# Building a binder for TusB, one substitution at a time

The target is TusB, a subunit of a bacterial sulfurtransferase complex that helps deliver sulfur for tRNA modification. This version comes from Pseudomonadaceae, and the sequence shown may be one domain of the protein.

Target sequence: MSTLHILSLSPFEGGHLDTCLRLLQGGDALLLCGDAVHALAPGTSRRQVLQRLPRDISLYALAEDIEARSLSDLPERLIAIDYPAFVDICGLYSKSNSWL

The binder is a minibinder of 83 residues.

Starting design: MVVVHEEEENDKAKYERLVIFLPEPSDKQVERMKDAFLLYKRKKEKQGWEVIFRMGEVPGKELDYLPKDEDYVYFELIMRKLN

Here is the predicted structure of the unmutated complex.
């Protein structure tokens, strides 16, 4: 049983990313949308944490949120997804946690 | 973004409920999510699932588990697959 964790809030405005990371289990996925995609910005401690996630954790982000914030130089492990892929991924995981 | 995904199974069938709440979406985001749900529905139907409830582009209700200071539009799909 694997969980999809969805982060929507800026990583600089709270501890949701840190708390989420402590709860991750093997096979889980982390999906960044909205202001949470700022965690992908190069040169930040948050970017380094995401790059060091265990190999069995999947890392996704909504492509349109990345584009809207003009982010580039993204981690190689990141899978940027559109809305059809997002819905597919929501259906692949038996449980989801939305971090607000 | 709030996602509710639930799965249930009994001796006769499997059930899946998927709900996505979009916070303050633009018209383009609403249309993209509408299209994404239709694609997902078609894919599940090809796998033998039957849609038993579908709703989309509904203004979010004031729900306790949603942030109070945002407007939501939501999409819901409930499907069944007979064993």
């Amino acid at each position: 049983m694997s969980t999809l964790h969805i982060l929507s809030l800026s990583p600089f405005e709270g501890g949701h990313l840190d708390t989420c990371l402590r709860l991750l289990q093997g096979g889980d996925a982390l999906l960044l949308c909205g202001d949470a995609v700022h965690a992908l910005a190069p040169g930040t401690s948050r970017r380094q944490v995401l790059q060091r996630l265990p190999r069995d954790i999947s890392l996704y982000a909504l492509a349109e949120d990345i584009e809207a914030r003009s982010l580039s130089d993204l981690p190689e492990r990141l899978i940027a997804i559109d809305y059809p892929a997002f819905v597919d991924i929501c259906g692949l995981y038996s449980k989801s946690n939305s971090w607000l | 973004m709030v996602v509710v995904h639930e799965e249930e199974e009994n001796d006769k069938a499997k059930y899946e409920r998927l709900v996505i709440f979009l916070p303050e979406p633009s018209d383009k985001q609403v249309e993209r999510m509408k299209d994404a749900f239709l694609l997902y529905k078609r894919k599940k139907e090809k796998q033998g699932w039957e849609v038993i409830f579908r709703m989309g582009e509904v203004p979010g209700k004031e729900l306790d588990y949603l942030p109070k200071d945002e407007d939501y539009v939501y999409f819901e799909l409930i499907m069944r697959k007979l064993n």

The structures below were modelled and the effects on binding were computed; nothing here was measured in a laboratory.

In the model, the starting design sat on the target with two elements, a strand near its N-terminus and a long helix. Binder residues Val2 to Glu7 ran along the target strand containing Ser96 and Ser98. The backbone of Val3 hydrogen-bonded to both serines, while its side chain packed against target Ile6, Cys90 and Ser96. Nearby, the His5 side chain hydrogen-bonded to the backbone of target Cys90 and Tyr93.

The binder's helix lay over target residues 83 to 91. Met33, Ala36, Phe37 and Tyr40 covered a largely nonpolar patch that included Tyr83 and Val87. Charged and polar groups flanked it: Gln29 and Arg32 met target Glu64, and Lys43 met target Asp88. Met1 and Ile20 packed on target Phe86, and Pro67, in a loop, rested on target Leu100.

Each design below is compared with the reference, meaning the best design up to that point.

## Lysine 28 to arginine

Lys28 sat on the binder's helix, with no steady contact to the target. The substitution kept its positive charge and changed only the shape of the side chain. Predicted affinity was essentially unchanged, and the reference stayed as it was. Arg28 made no steady contact either, which probably explains the indifference.

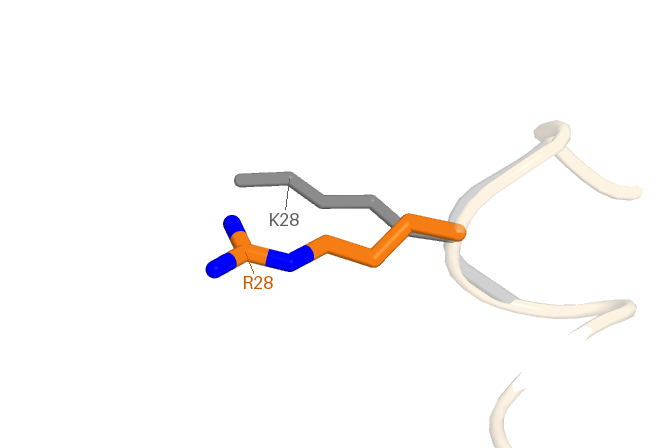
Lysine 28 to arginine, with the old side chain in gray and the new one in orange; no target residue (blue) is close enough to be drawn. These views use one predicted model apiece and draw its polar contacts as dashes; the text follows the consensus of the predictions, so the two can differ.

## Glutamate 7 to threonine with leucine 18 to alanine

Both residues were on binder strands. Glu7 packed against target Ser94, and Leu18 against target Cys90. Together, the substitutions were predicted to weaken binding, so the reference was kept. Neither Thr7 nor Ala18 held a steady contact. Two shortened side chains probably left gaps, but the pair does not show which one mattered more.

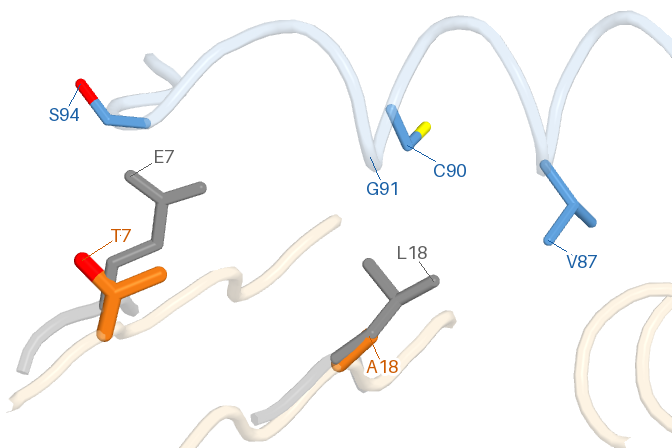
Leucine 18 to alanine and glutamate 7 to threonine, near target Val87, Cys90, Gly91 and Ser94.

## Glutamine 29 to leucine

Gln29, on the helix, hydrogen-bonded to target Glu64. Leucine is similar in size but cannot form that bond. The modelled interface deteriorated sharply, and the reference did not change. Leu29 packed on target Tyr83 instead. The likely reason is that the new nonpolar contact did not repay the loss of a polar partner for a charged residue.

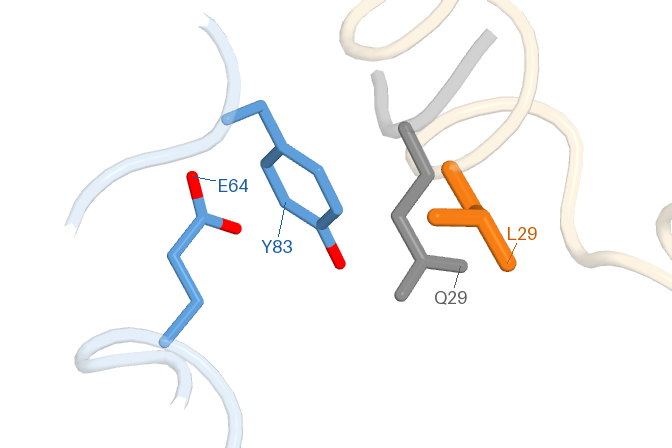
Glutamine 29 to leucine, beside target Glu64 and Tyr83.

## Valine 3 to glutamine

Val3 lay in the middle of the strand pairing, its side chain against target Ile6, Cys90 and Ser96 and its backbone bonded to Ser96 and Ser98. Glutamine was expected to reduce affinity by a large margin, and the reference stood. Gln3 gained a side-chain hydrogen bond to Ser96, but lost the packing on Ile6 and the backbone bond to Ser98. A polar side chain was probably a poor match for this mostly nonpolar pocket.

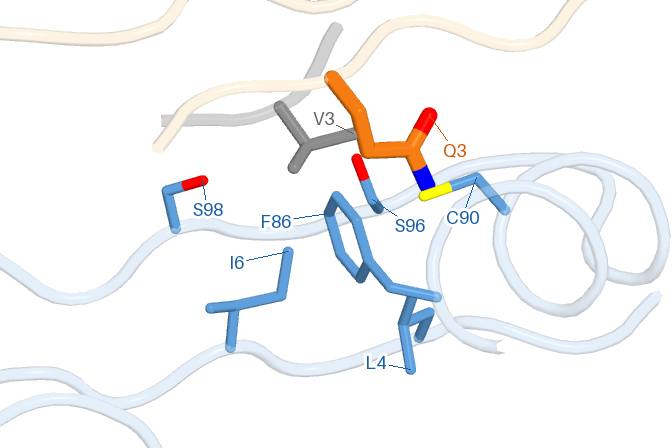
Valine 3 to glutamine, among target Leu4, Ile6, Phe86, Cys90, Ser96 and Ser98.

## Tyrosine 65 to valine

Tyr65 sat in a binder loop and only grazed target Leu100. Replacing it with the smaller valine left predicted affinity about level, and the reference was retained. Val65 touched Leu100 just as lightly. With so little contact before or after, the side chain's identity probably counted for little here.

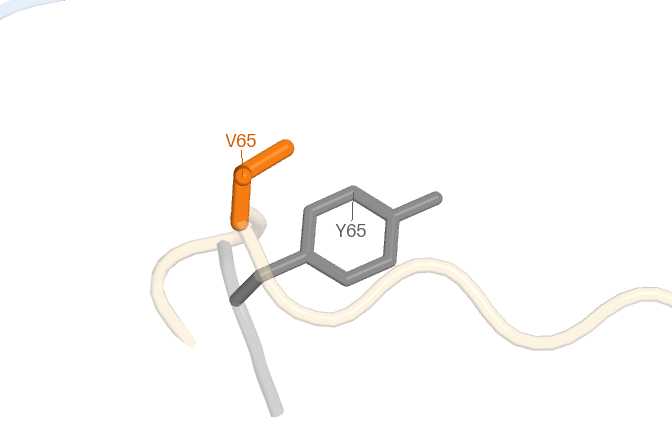
Tyrosine 65 to valine; no target residue is close enough to be drawn.

## Valine 3 to proline with arginine 32 to glutamine

The first substitution returned to Val3, with its nonpolar packing and two backbone hydrogen bonds. The second removed the charge of Arg32, which formed a salt bridge with target Glu64 and packed on Tyr83. The pair was predicted to weaken binding greatly and was not carried forward. Pro3 kept the contacts with Ile6 and Cys90 but lost the backbone bond to Ser98, while Gln32 still hydrogen-bonded to Glu64. Proline has no backbone N–H to offer a pairing strand, a plausible contributor, though the two effects cannot be separated.

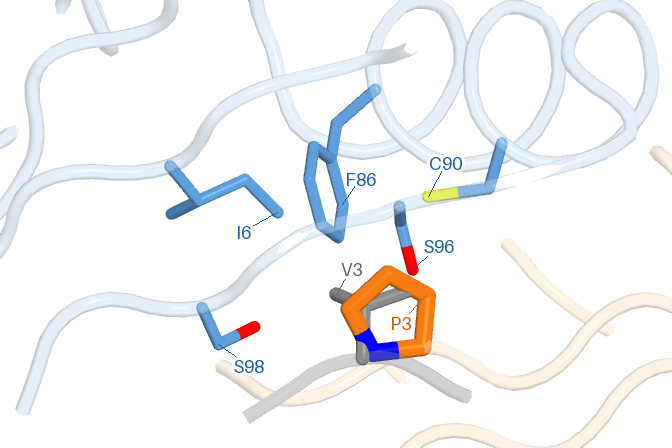
Valine 3 to proline, with target Ile6, Phe86, Cys90, Ser96 and Ser98.

## Isoleucine 20 to aspartate

Ile20, on the binder's second strand, packed against target Phe86. The substitution put a negative charge in its place. Predicted affinity fell steeply, leaving the reference in force, and the model no longer placed the binder with any confidence. An inference that fits is that a charged group is costly to bury against an aromatic ring.

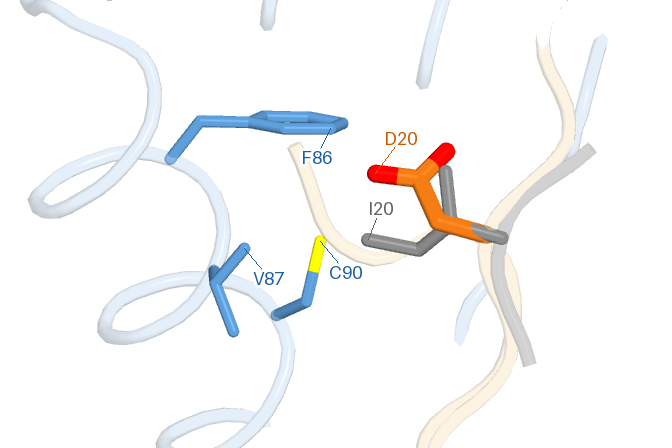
Isoleucine 20 to aspartate, laid onto the earlier design's pose, near target Phe86, Val87 and Cys90.

## Valine 2 to glutamine with leucine 18 to phenylalanine

Val2 packed on target Ser98 and Leu100, and Leu18 on target Cys90. One substitution added polarity, the other bulk. Together they were expected to reduce affinity substantially, and the reference remained. Gln2 kept its two neighbors and Phe18 even added contact with Val87, yet Met1 lost its packing on Ile6 and Cys33, and Val3 lost its backbone bond to Ser96. The larger ring may have disturbed the strand, but the shared result does not settle that.

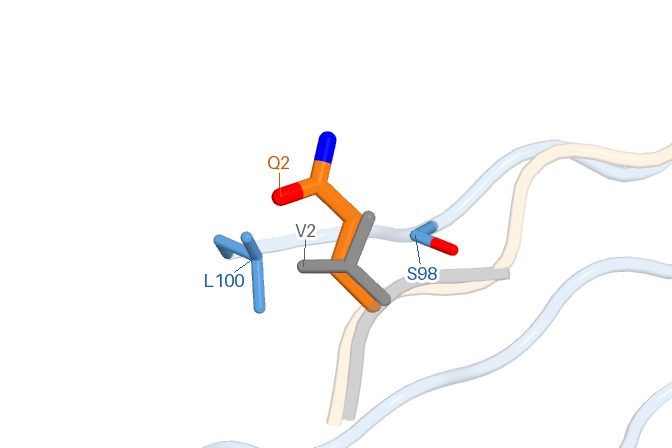
Valine 2 to glutamine, next to target Ser98 and Leu100.

## Leucine 39 to valine with tyrosine 65 to phenylalanine

Leu39, on the helix, packed on target Pro84; Tyr65 still just brushed Leu100. Both substitutions trimmed the side chain slightly. The modelled interface held its level, neither gaining nor losing appreciably, so the reference was unchanged. Val39 and Phe65 made no steady contacts, which suggests that the originals had contributed little.

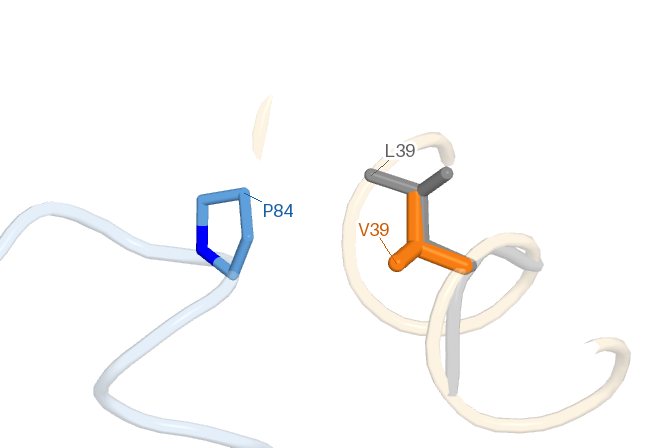
Leucine 39 to valine, facing target Pro84.

## Histidine 5 to serine with lysine 43 to proline

The His5 side chain reached the backbone of target Cys90 and Tyr93 and packed on Gly91. On the helix, Lys43 formed a salt bridge with target Asp88. For the pair, predicted affinity was far lower, and the reference was kept. No reliable placement of the binder survived. Proline commonly disrupts helices, and both polar links were at stake, but the loss cannot be divided between the two positions.

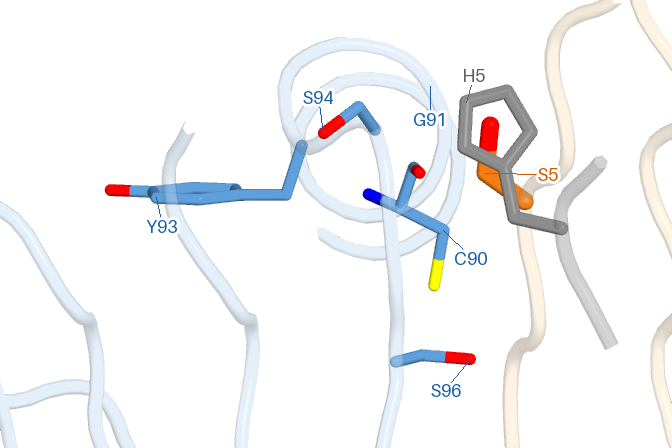
Histidine 5 to serine, laid onto the earlier design's pose, near target Cys90, Gly91, Tyr93, Ser94 and Ser96.

## Tyrosine 40 to glutamate

Tyr40 packed on target Val87, Asp88 and Gly91 from the helix. Glutamate replaced its ring with a negative charge. Predicted affinity stayed about where it was, and so did the reference. Glu40 still packed on Val87 but sat close to the like-charged Asp88. That should have been unfavorable, so the contacts do not explain the even result.

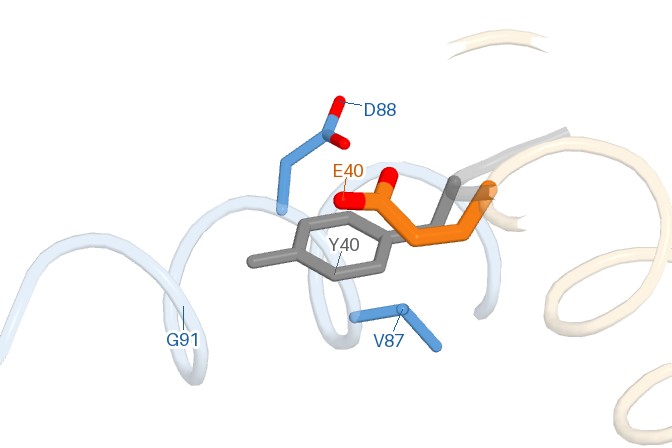
Tyrosine 40 to glutamate, beside target Val87, Asp88 and Gly91.

## Valine 2 to glycine with tyrosine 40 to valine

Val2 packed on target Ser98 and Leu100; Tyr40 covered Val87, Asp88 and Gly91. Both substitutions removed bulk. The design was predicted to bind less well than the reference, which therefore stayed. Gly2 only skimmed Ser98, and Val40 kept Val87 alone. Lost packing at both ends is a reasonable explanation, with no way to apportion it.

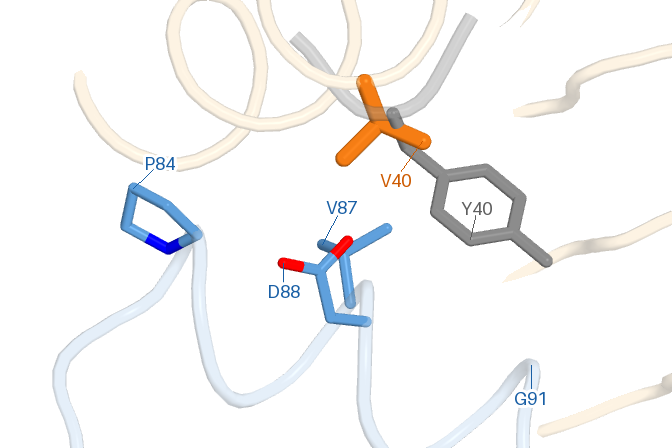
Tyrosine 40 to valine, near target Pro84, Val87, Asp88 and Gly91.

## Proline 67 to arginine

Pro67 rested on target Leu100 from a binder loop. Arginine brought a longer, flexible, positively charged side chain. The substitution was predicted to strengthen binding, and this design became the new reference. Arg67 made only light contact with Leu9 and Leu100, and Met1 lost its packing on Ile6. The contacts therefore do not account for the gain.

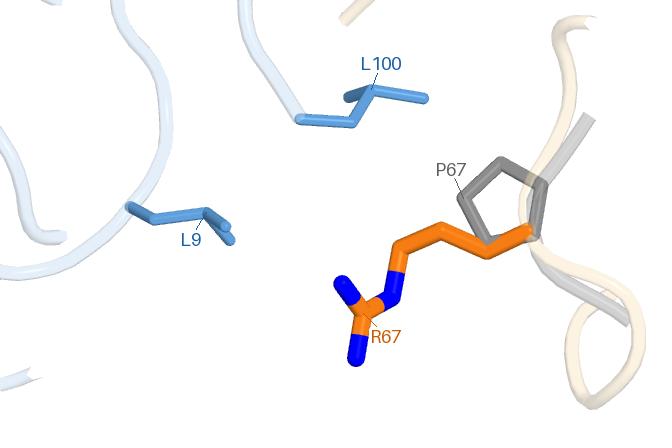
Proline 67 to arginine, near target Leu9 and Leu100.

## Histidine 5 to phenylalanine with arginine 67 to proline

His5 still hydrogen-bonded to the backbone of target Cys90 and Tyr93, while Arg67 lightly touched Leu9 and Leu100. One substitution swapped the imidazole for a nonpolar ring; the other restored the original proline. The modelled interface deteriorated, and the reference kept arginine at 67. Phe5 packed on Gly91 and Ser94 without the hydrogen bonds, and Pro67 settled back on Leu100. Undoing the earlier gain at 67 could explain much of the drop, so the part played by Phe5 is open.

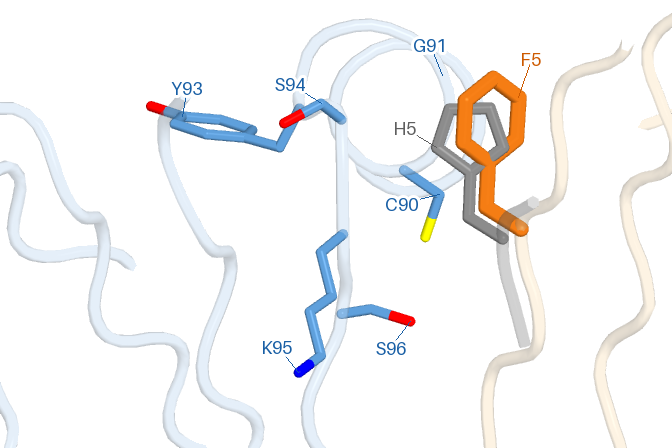
Histidine 5 to phenylalanine, among target Cys90, Gly91, Tyr93, Ser94, Lys95 and Ser96.

## Leucine 66 to alanine

Leu66, in the same loop as Arg67, made slight contact with target Leu100. Alanine cut the side chain back to a single methyl group. This was expected to reduce affinity, and the reference was not replaced. Ala66 had no steady contact. Lost nonpolar surface is the likely reason, though the original contact was small.

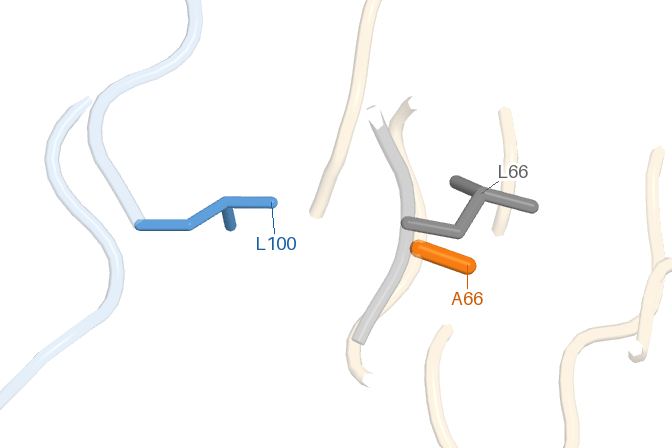
Leucine 66 to alanine, near target Leu100.

## Glutamate 7 to isoleucine with tyrosine 65 to phenylalanine

Glu7 packed on target Ser94 from the first strand, and Tyr65 grazed Leu100. The substitutions removed a charge and a hydroxyl group. Predicted affinity rose, and the design became the reference with both substitutions in place. Ile7 and Phe65 touched the same target residues as before. Isoleucine may suit a strand better than glutamate, and phenylalanine 65 had shown no clear effect in earlier company, but the gain belongs to the pair.

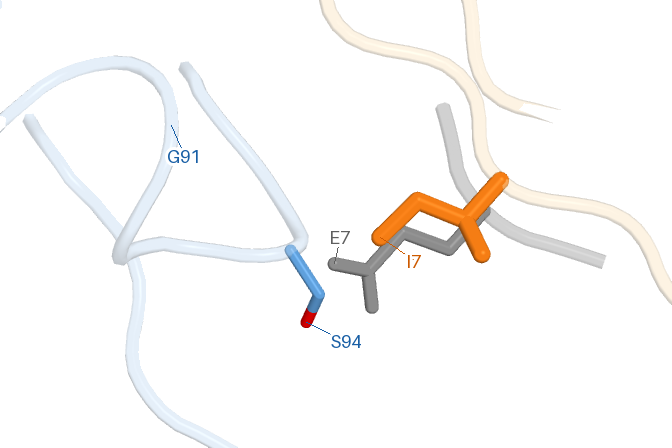
Glutamate 7 to isoleucine, near target Gly91 and Ser94.

## Leucine 22 to asparagine with phenylalanine 65 to tyrosine

Leu22, on the second strand, lightly touched target Tyr83; Phe65 did the same to Leu100. The first substitution introduced a polar amide, and the second restored a hydroxyl. Binding was predicted to be much weaker, so the reference held. Neither new residue kept a steady contact, and Ile7 lost its packing on Ser94. Asparagine in a nonpolar position is the likelier culprit, since residue 65 had seemed tolerant, but the pair was not separated.

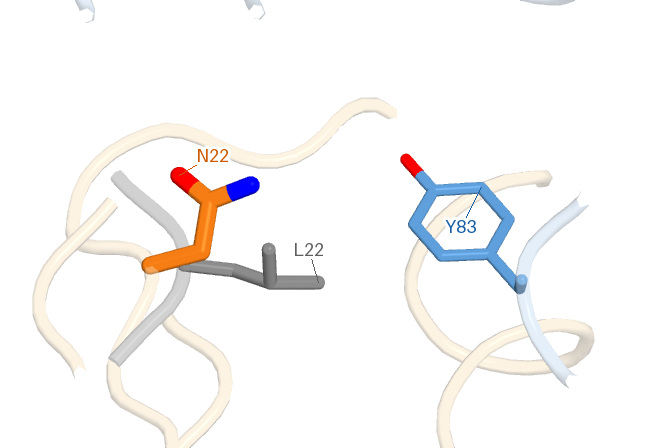
Leucine 22 to asparagine, beside target Tyr83.

## Glutamine 29 to phenylalanine with leucine 39 to valine

Gln29 hydrogen-bonded to target Glu64, and Leu39 now made only faint contact with Pro84. The substitutions placed an aromatic ring at 29 and a smaller side chain at 39. The modelled interface was markedly poorer, and the reference went on unchanged. Phe29 packed on Tyr83, as leucine had, and again left Glu64 without its hydrogen bond. That loss is the probable main cause, given how little valine 39 had changed earlier.

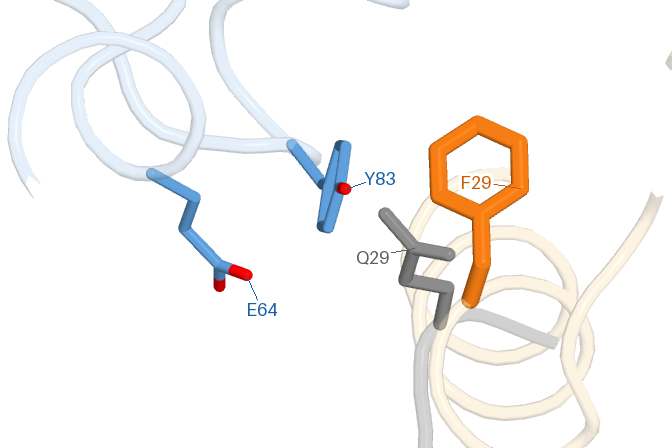
Glutamine 29 to phenylalanine, facing target Glu64 and Tyr83.

## Leucine 18 to phenylalanine with glutamine 29 to asparagine

Leu18 packed on target Cys90, and Gln29 bonded to Glu64. Phenylalanine added bulk, while asparagine kept the amide on a shorter side chain. Together they were predicted to weaken binding severely, and the reference stood. Phe18 packed on Val87 and Cys90, but Val3 lost its backbone bond to Ser96. Asn29 packed on Tyr83 and no longer bonded to Glu64, perhaps because it was too short. The two losses remain entangled.

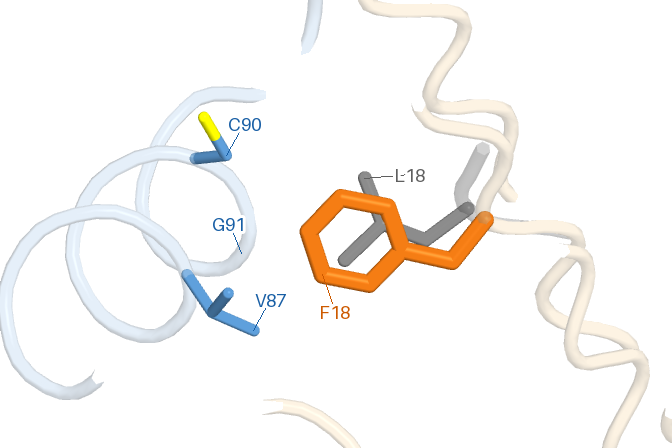
Leucine 18 to phenylalanine, near target Val87, Cys90 and Gly91.

## The final design

The best design carried three substitutions from the start: glutamate 7 to isoleucine, tyrosine 65 to phenylalanine and proline 67 to arginine. Its predicted affinity was far higher than that of the starting design. The model placed it confidently, with the strand pairing, the His5 hydrogen bonds and the helix's links to Glu64 and Asp88 all intact.

Final design: MVVVHEIEENDKAKYERLVIFLPEPSDKQVERMKDAFLLYKRKKEKQGWEVIFRMGEVPGKELDFLRKDEDYVYFELIMRKLN

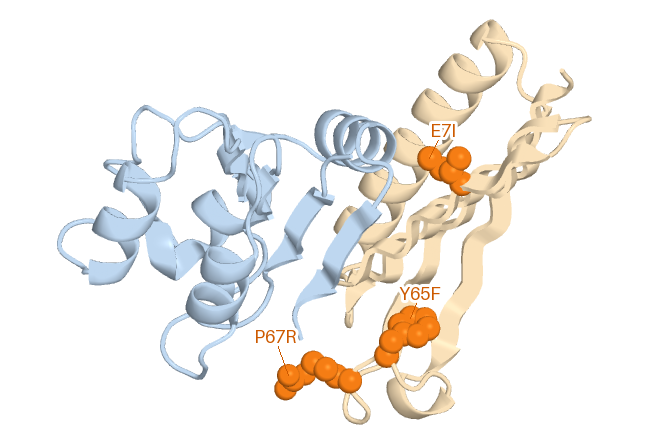
The whole final complex, with the target in pale blue, the binder in pale orange and the side chains that differ from the start as orange spheres.

## What this target wants from a binder

The predictions favor a strand that pairs with target Ser96 and Ser98 and carries a compact nonpolar side chain at binder position 3. Glutamine there did badly by itself, and proline did badly in a pair. Isoleucine at 7 accompanied a gain, although phenylalanine 65 arrived with it. Histidine 5 is worth keeping for its hydrogen bonds, but it was never tested alone.

On the helix, position 29 calls for a polar side chain long enough to reach target Glu64. Leucine failed alone, and phenylalanine and asparagine failed in pairs. Arg32 and Lys43 complement target Glu64 and Asp88 by charge, a sensible pattern to preserve even though neither was isolated.

Position 20 should stay nonpolar against target Phe86, where aspartate fared very poorly. Leucine looks the safest choice at 18, 22 and 66; the evidence is direct only at 66. Arginine at 67 was favored on its own, for reasons the contacts do not reveal.

Positions 28 and 65 appear forgiving, and 39 probably is too. Tyr40 tolerated glutamate, so its ring does not seem essential. What the predictions advise against most clearly is burying charge or polarity in the nonpolar core, and giving up the hydrogen bond to Glu64 for extra greasy contact.